Biochemist: The target is a bacterial GIY-YIG domain-containing protein: MGSNPTGVTMQGGTLYILQSQETKKFYVGSTVDLERRLADHKRGNTRTTRIHIPWFLVYTEMFASLKEARTRERQIKKWKSHLRVAEMIDCSAGRAAPTL

The starting binder is a nanobody, numbered sequentially rather than by an antibody scheme: QVQLQESGGGLVQAGGSLKLSCTASGLTSSLNVMGWFRQIARKKREFVASIIIKYKQENYLDSVKGRFIISRDDAKNTLYLQMNSLKPEDTAVYYCAANSGGAFRFEARRFQYWGQGTQVTVSS

Backbone model:
């Protein structure tokens, strides 16, 4: 938890997805500092991504808080579906400019 | 709107090196990914290398890994491709490409912005 009601600056959270080049499997995670977390993956500090290297960042979503990013992570993990994850990423890539 | 302009292509002998440049202009702060593709005659554009700008993650086609180095100068909005140990099969038109979306795929259809291309010819 990164929240502090005493006025300390809170960091947002990032949902991210890695894909193994070898196996095409996805790894879904969330963090307050994606740059540091990606370095941890590269150094082999995360058991799940220590095998089937290299892993590449293929998707991010940014949230106002880590709690929200963790909720999104759990939602995506509950799909238990490589196809559904791939479709979500594909729908976010190569789309026409958003209508806002 | 982003405009991309490549330079640095040319004729080089096998084993030689070239450095490609790609300068981005316009709404460049919206870009998340820049990369290089190449087109060998009568084939689809092939992914060569990319960099995720914020996270500095480099991705390479297996056949160029260890020989090609992608880099970016943030102040100049310029992407580079250092191509070393060139082989005749590297002969192609090389394109700079960019994307502003949150998904980091390396299929050509996923990239929104493209340069005009620069010819690289590697003689044996």
């Amino acid at each position: 938890m990164g929240s502090n009601p005493t006025g300390v600056t809170m960091q947002g959270g990032t949902l991210y997805i890695l894909q193994s080049q070898e196996t095409k499997k996805f790894y879904v995670g969330s963090t307050v500092d994606l740059e540091r977390r990606l370095a941890d993956h590269k150094r082999g500090n995360t058991r799940t991504t220590r095998i089937h290297i290299p892993w590449f960042l293929v998707y991010t979503e940014m949230f106002a808080s880590l709690k929200e990013a963790r909720t999104r992570e759990r939602q995506i993990k509950k799909w238990k579906s490589h196809l559904r994850v791939a479709e979500m990423i594909d729908c976010s890539a190569g789309r026409a400019a958003p209508t806002l | 709107q982003v405009q991309l302009q490549e330079s640095g292509g040319g004729l080089v002998q096998a084993g030689g090196s070239l450095k490609l440049s790609c300068t981005a202009s316009g709404l460049t702060s919206s870009l998340n990914v820049m990369g290089w593709f190449r087109q060998i005659a009568r084939k689809k554009r092939e992914f060569v290398a990319s960099i995720i700008i914020k996270y500095k993650q480099e991705n390479y086609l297996d056949s160029v890994k260890g020989r090609f180095i992608i880099s970016r100068d943030d102040a100049k909005n310029t992407l580079y491709l250092q191509m070393n140990s060139l082989k005749p099969e590297d002969t192609a038109v090389y394109y700079c490409a960019a994307n502003s979306g949150g998904a980091f795929r390396f299929e050509a259809r996923r990239f929104q912005y493209w340069g005009q291309g620069t010819q690289v010819t590697v003689s044996s």

Where does it sit?

Structural biologist: Its CDR2 and CDR3 meet the target's strand around Leu57 to Thr60. CDR2 also reaches the target's helical Leu34, Glu35 and Leu38, while CDR3 reaches another helix at Ile89 and Asp90. Every structure and binding effect here is a computed estimate, not a measurement.

Biochemist: Taking each binder mutant against its parent, the best design so far, does p.Tyr55Arg with p.Arg110Asn sacrifice binding strength?

Structural biologist: Yes, predicted strength falls sharply. Tyr55 in CDR2 lies against the target's Leu34, Glu35, Leu38 and Leu57, and Arg110 in CDR3 forms a salt bridge with its Asp90. The mutant has no reliable placement, and either loss could be responsible.

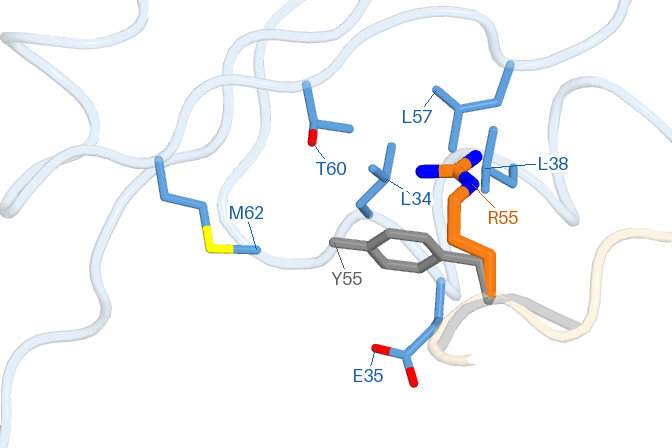
Overlaid on the parent's pose, p.Tyr55Arg is shown near target Leu34, Glu35 and Leu38, with the old side chain gray, the new orange and target residues blue. Only one of the repeated predictions is pictured each time, with dashes for its possible hydrogen bonds; the description keeps to bonds found in a majority of the models.

Biochemist: How would you categorise p.Ile52Asp with p.Phe104Tyr?

Structural biologist: Affinity-reducing, by prediction. Ile52 in CDR2 touches target Leu57, while Phe104 in CDR3 covers target Leu57 to Thr60 and pairs backbones with Val58. The new pose is uncertain; added polarity may suit this hydrophobic patch poorly.

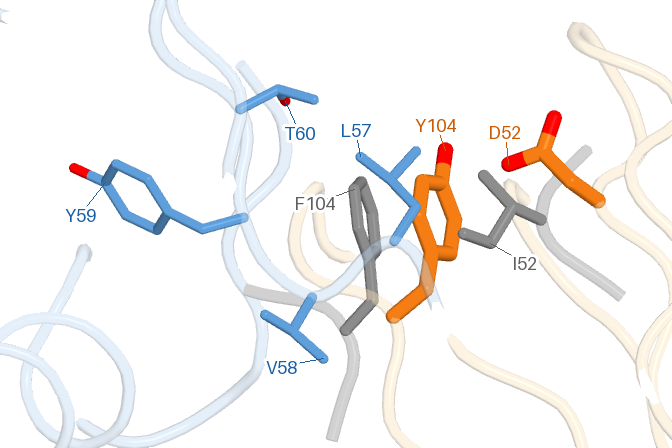
The mutations p.Ile52Asp and p.Phe104Tyr beside target Leu57 to Thr60.

Biochemist: After p.Arg110Phe, does the binder bind more or less avidly?

Structural biologist: Apparently neither; modelled binding looks unchanged, and the parent stays. The ring keeps arginine's packing against target Asp90 and Ala93 without its salt bridge or hydrogen bond, suggesting that the charge is dispensable.

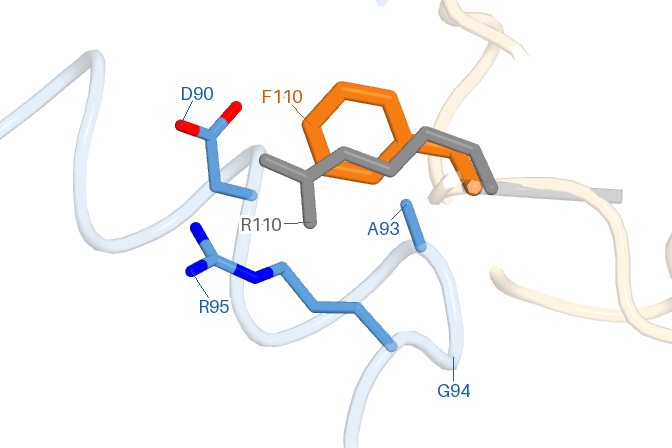
The mutation p.Arg110Phe beside target Asp90 and Ala93.

Biochemist: Does p.Glu107Ser improve binding, or is it a liability?

Structural biologist: It's a predicted liability, with no dependable pose. Glu107 in CDR3 makes no consistent target contact, so contacts don't explain this.

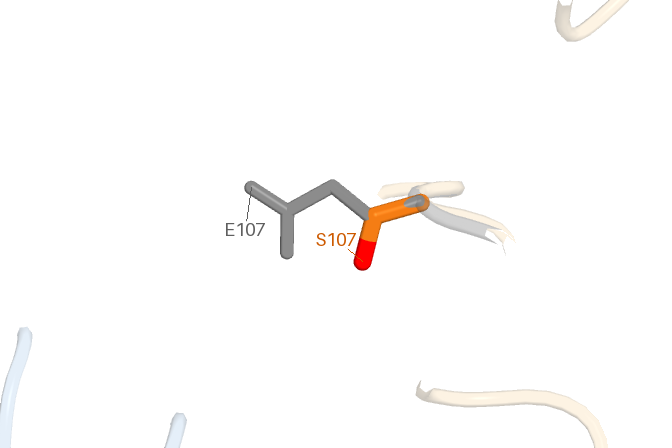
The mutation p.Glu107Ser overlaid on the parent's pose, with no target residue close enough to draw.

Biochemist: Does p.Tyr55Phe cost binding strength?

Structural biologist: Yes, predicted strength drops, and the placement becomes uncertain. Only the hydroxyl goes, so a ring alone seems insufficient against the target's leucines. The parent's contacts there are all packing and don't reveal why the hydroxyl matters.

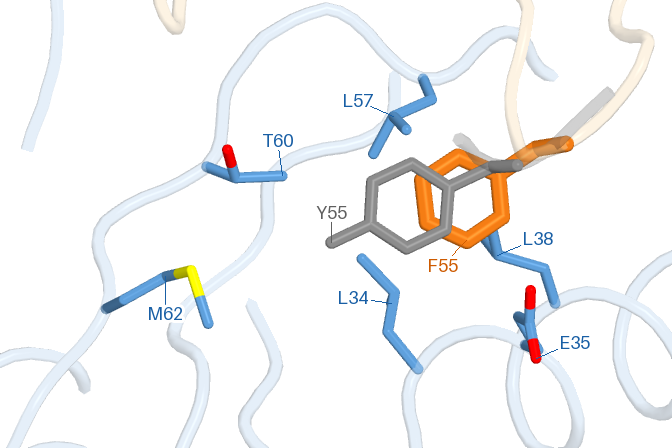
The mutation p.Tyr55Phe near target Leu34, Glu35, Leu38 and Leu57.

Biochemist: Which category fits p.Ile52Tyr, p.Phe104Trp and p.Arg105Trp together?

Structural biologist: Affinity-reducing, in the model. All three add bulk, and CDR3's Arg105 gives up its hydrogen bond to target Gln19 and salt bridge to Asp90. Crowding is plausible, but no trustworthy pose emerges to show it.

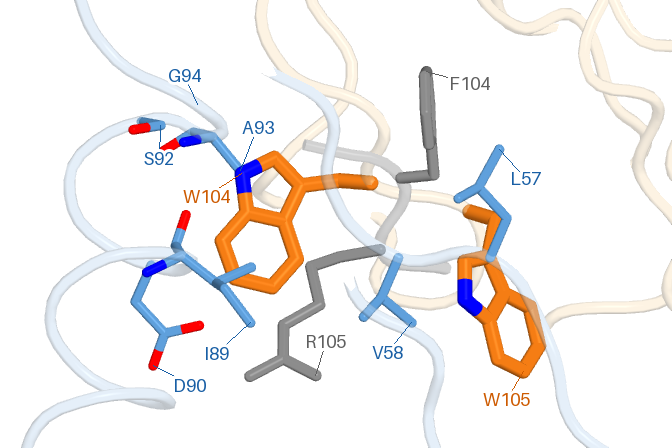
The mutations p.Phe104Trp and p.Arg105Trp overlaid on the parent's pose near target Leu57, Val58, Ile89 and Asp90.

Biochemist: With p.Phe106Leu, p.Glu107Leu and p.Ala108Pro, is binding more or less avid?

Structural biologist: Less avid, the prediction suggests, and the pose is unresolved. None of these CDR3 residues consistently touches the target in the parent, so any effect may come through loop shape.

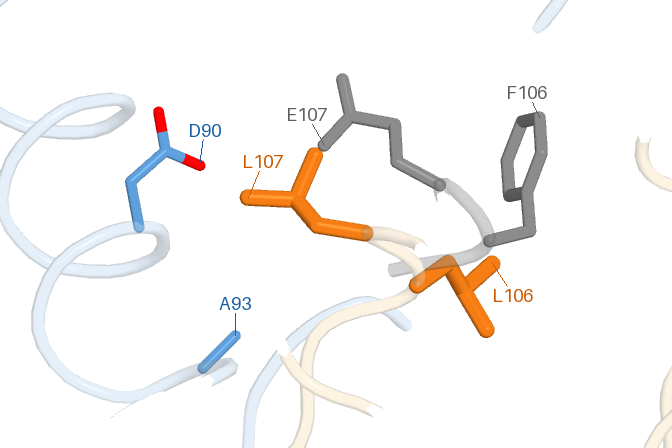
The mutations p.Phe106Leu and p.Glu107Leu overlaid on the parent's pose near target Asp90 and Ala93.

Biochemist: Is p.Arg105Phe an improvement or a liability?

Structural biologist: It improves predicted binding and becomes the parent. Arginine's polar bonds to target Gln19 and Asp90 disappear, while phenylalanine keeps Ile89 and adds Ala93, so this spot seems to reward nonpolar packing. The binder also shifts: its Phe47 reaches target Phe56, and its Tyr55 trades target Leu38 for a hydrogen bond and packing with Thr60.

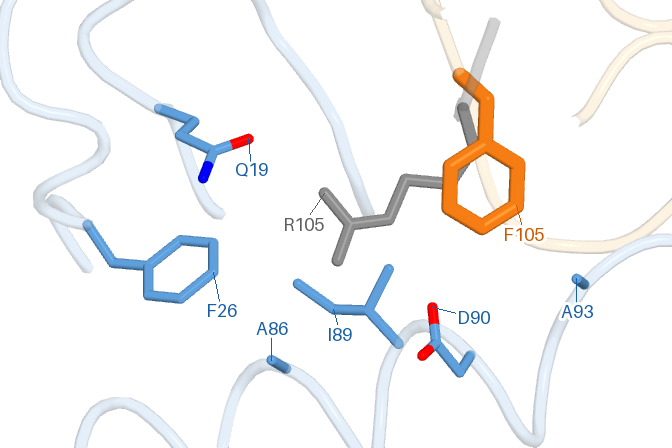
The mutation p.Arg105Phe among target Gln19, Phe26, Ile89, Asp90 and Ala93.

Biochemist: Does p.Gly102Phe with p.Phe105Leu sacrifice strength?

Structural biologist: Yes, the predicted loss is large, leaving no credible pose. In this parent, CDR3's Gly102 pairs backbones with target Ser92. A ring may not fit there, or leucine may cover target Ile89 and Ala93 less well; this mutant can't separate the two.

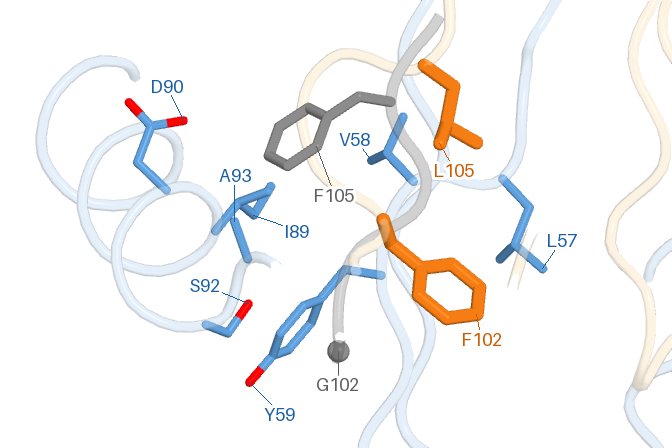
The mutations p.Gly102Phe and p.Phe105Leu overlaid on the parent's pose near target Ile89, Ser92 and Ala93.

Biochemist: How do you classify p.Gly102Asn, p.Phe106Pro and p.Arg110Phe together?

Structural biologist: Affinity-enhancing, as computed, and all three carry forward. Position 102 leaves target Ser92 to lie against Tyr59 and hydrogen-bond to Thr60's backbone through both main chain and side chain. Pro106 gives up phenylalanine's contacts with target Phe56 and Val58. Phe110 rests on target Asp90 and Ala93, losing a salt bridge but also a positive charge near target Arg95. The pose shifts, returning binder Tyr55 to target Leu38. Asparagine's bonding is an attractive explanation, but no mutant isolates it.

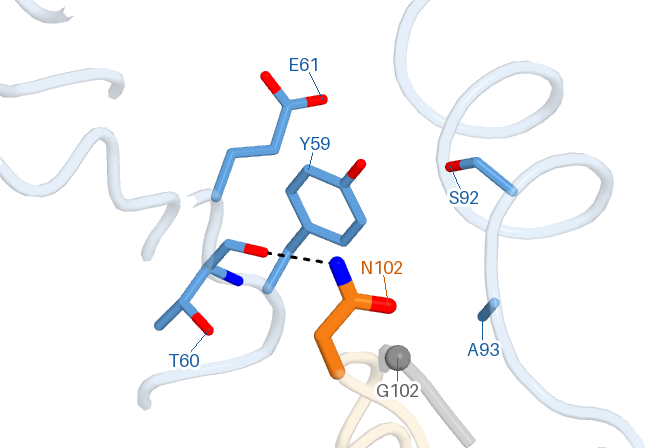
The mutation p.Gly102Asn beside target Tyr59, Thr60 and Ser92.

Biochemist: After p.Ile52Pro, p.Asn99Asp and p.Arg109Phe, is binding more or less avid?

Structural biologist: Less avid, it seems, and the modelled binder sits differently. Position 52 exchanges target Leu57 for Gln21. In CDR3, position 99 gains a salt bridge to target Lys42, while 109 loses its bridge to Asp90 and only grazes Glu35. The new bridge apparently doesn't repay what is lost.

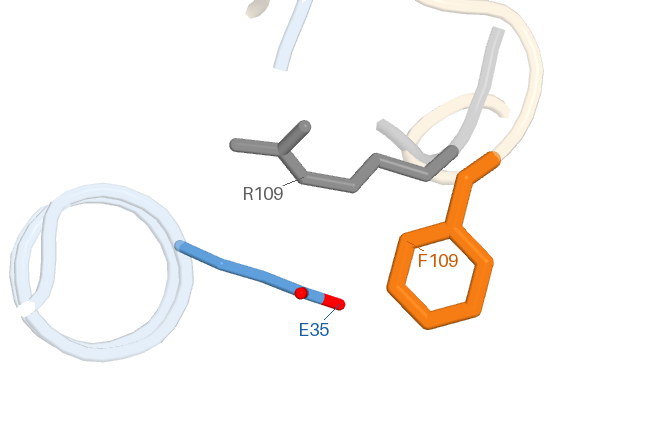
The mutation p.Arg109Phe near target Glu35, with the parent overlaid on the new pose.

Biochemist: Do p.Val33Glu and p.Ala108Pro help or hinder?

Structural biologist: They improve predicted binding, giving a new parent with a shifted pose. Position 33 in CDR1 has no consistent target contact before or after, and 108 loses only a faint touch on target Ala96. Contacts don't explain the gain. Proline might stiffen CDR3, though it also appeared in an earlier losing combination.

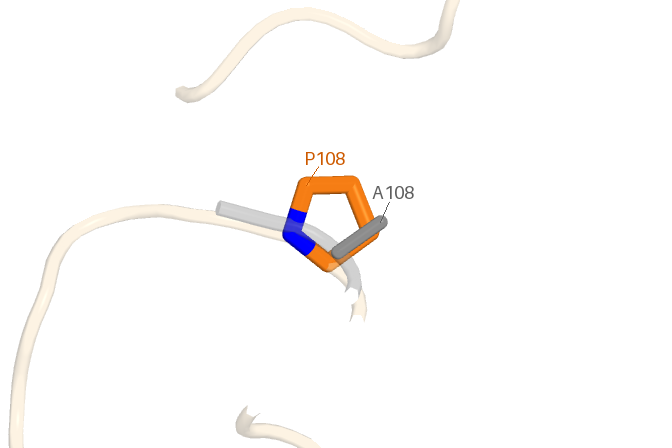
The mutation p.Ala108Pro, with no target residue close enough to draw.

Biochemist: Is strength sacrificed by p.Ile52Val, p.Tyr55Gln and p.Phe104Trp?

Structural biologist: Yes, heavily in the prediction, and no convincing pose remains. All three parent residues touch target Leu57, so shrinking one, making another more polar and enlarging the third may dismantle a shared hydrophobic cluster.

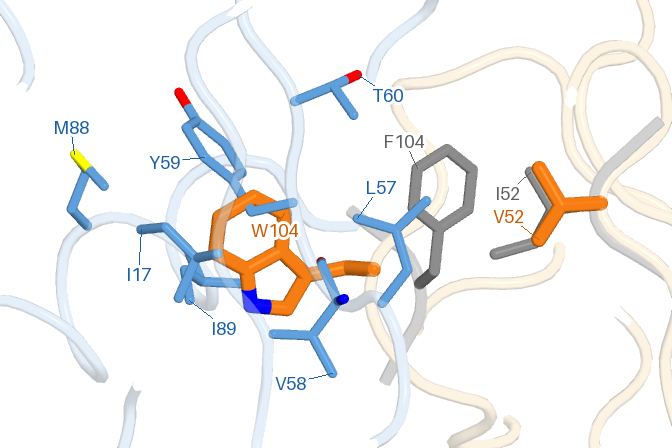
The mutations p.Ile52Val and p.Phe104Trp overlaid on the parent's pose near target Leu57 and Val58.

Biochemist: What category does p.Tyr55Thr fall into?

Structural biologist: Strongly affinity-reducing, by prediction, with an uncertain placement. Threonine has a hydroxyl but probably cannot span target Leu34, Leu38 and Leu57. Given the phenylalanine result, both ring and hydroxyl seem to matter.

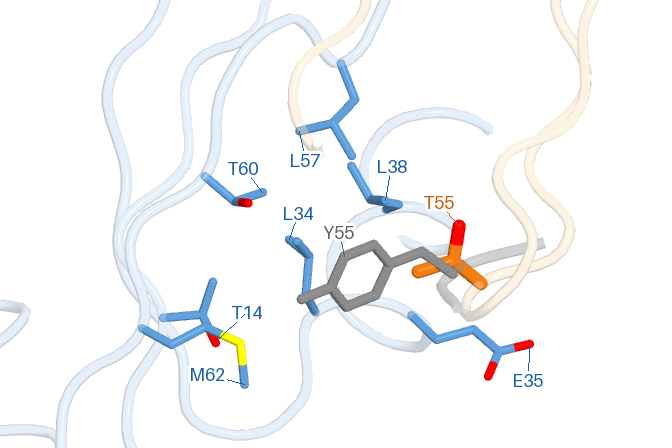
The mutation p.Tyr55Thr overlaid on the parent's pose near target Leu34, Leu38 and Leu57.

Biochemist: With p.Asn59Asp and p.Phe104Trp, does it bind more or less avidly?

Structural biologist: Far less avidly, the model suggests, without settling on a pose. Asn59 in CDR2 lies against target Phe56, where a charge may be unwelcome. Tryptophan may also overfill the space by target Leu57 and Val58, though it never appears alone.

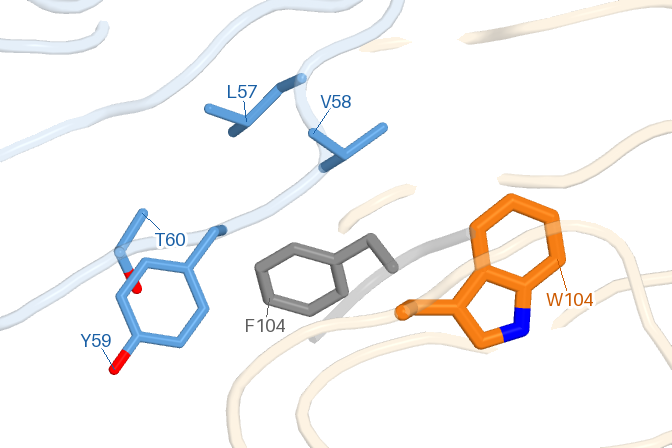
The mutation p.Phe104Trp overlaid on the parent's pose beside target Leu57 to Thr60.

Biochemist: Is p.Phe104Leu an improvement or a liability?

Structural biologist: A large predicted liability. The pose shifts, and leucine only brushes target Lys42 and Trp55, abandoning Leu57 and the backbone pairing with Val58. Binder Asn102 also loses its bonds to target Thr60. Phenylalanine's particular shape seems to hold CDR3 against the strand.

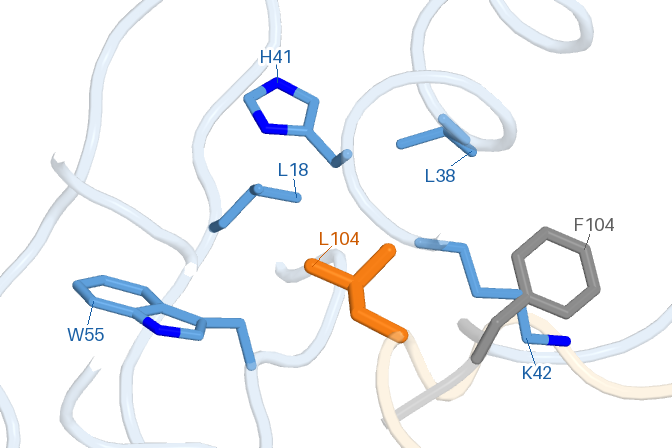
The mutation p.Phe104Leu near target Lys42 and Trp55, with the parent overlaid on the new pose.

Biochemist: Which design comes out best overall?

Structural biologist: The one carrying p.Val33Glu, p.Gly102Asn, p.Arg105Phe, p.Phe106Pro, p.Ala108Pro and p.Arg110Phe. It is predicted to bind far better than the start, with a confidently modelled interface: QVQLQESGGGLVQAGGSLKLSCTASGLTSSLNEMGWFRQIARKKREFVASIIIKYKQENYLDSVKGRFIISRDDAKNTLYLQMNSLKPEDTAVYYCAANSGNAFFPEPRFFQYWGQGTQVTVSS

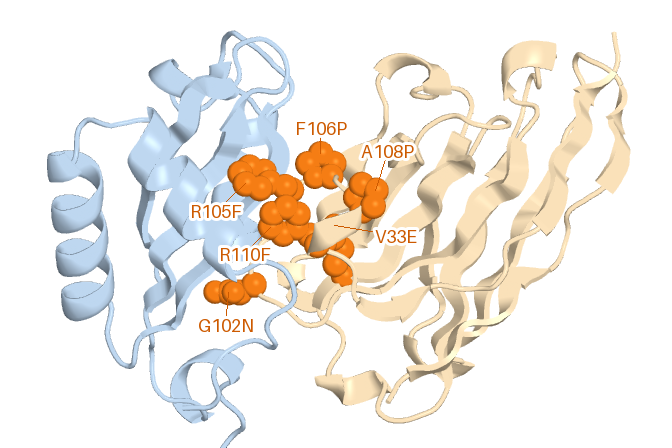
The final complex, with the target pale blue, the binder pale orange and side chains differing from the start as orange spheres.

Biochemist: So what does this target want from a binder?

Structural biologist: The predictions favor hydrophobic packing around backbone hydrogen bonds to its strand. Binder Ile52, Tyr55 and Phe104 gather on target Leu57, with Tyr55 extending to Leu34 and Leu38, and binder Asn59 resting on Phe56. Binder Phe104 and Asn102 bond to the backbones of target Val58 and Thr60. At binder position 105, phenylalanine is favored over arginine, and finally nestles among target Phe26, Val58 and Ile89. Binder Arg109 supplies a salt bridge to target Asp90, while 110 accepts arginine or phenylalanine.

The predictions argue against replacing binder Tyr55 or Phe104, even conservatively, and, less firmly, against altering Ile52. They also caution against treating noncontacting CDR3 residues such as Glu107 as free to change.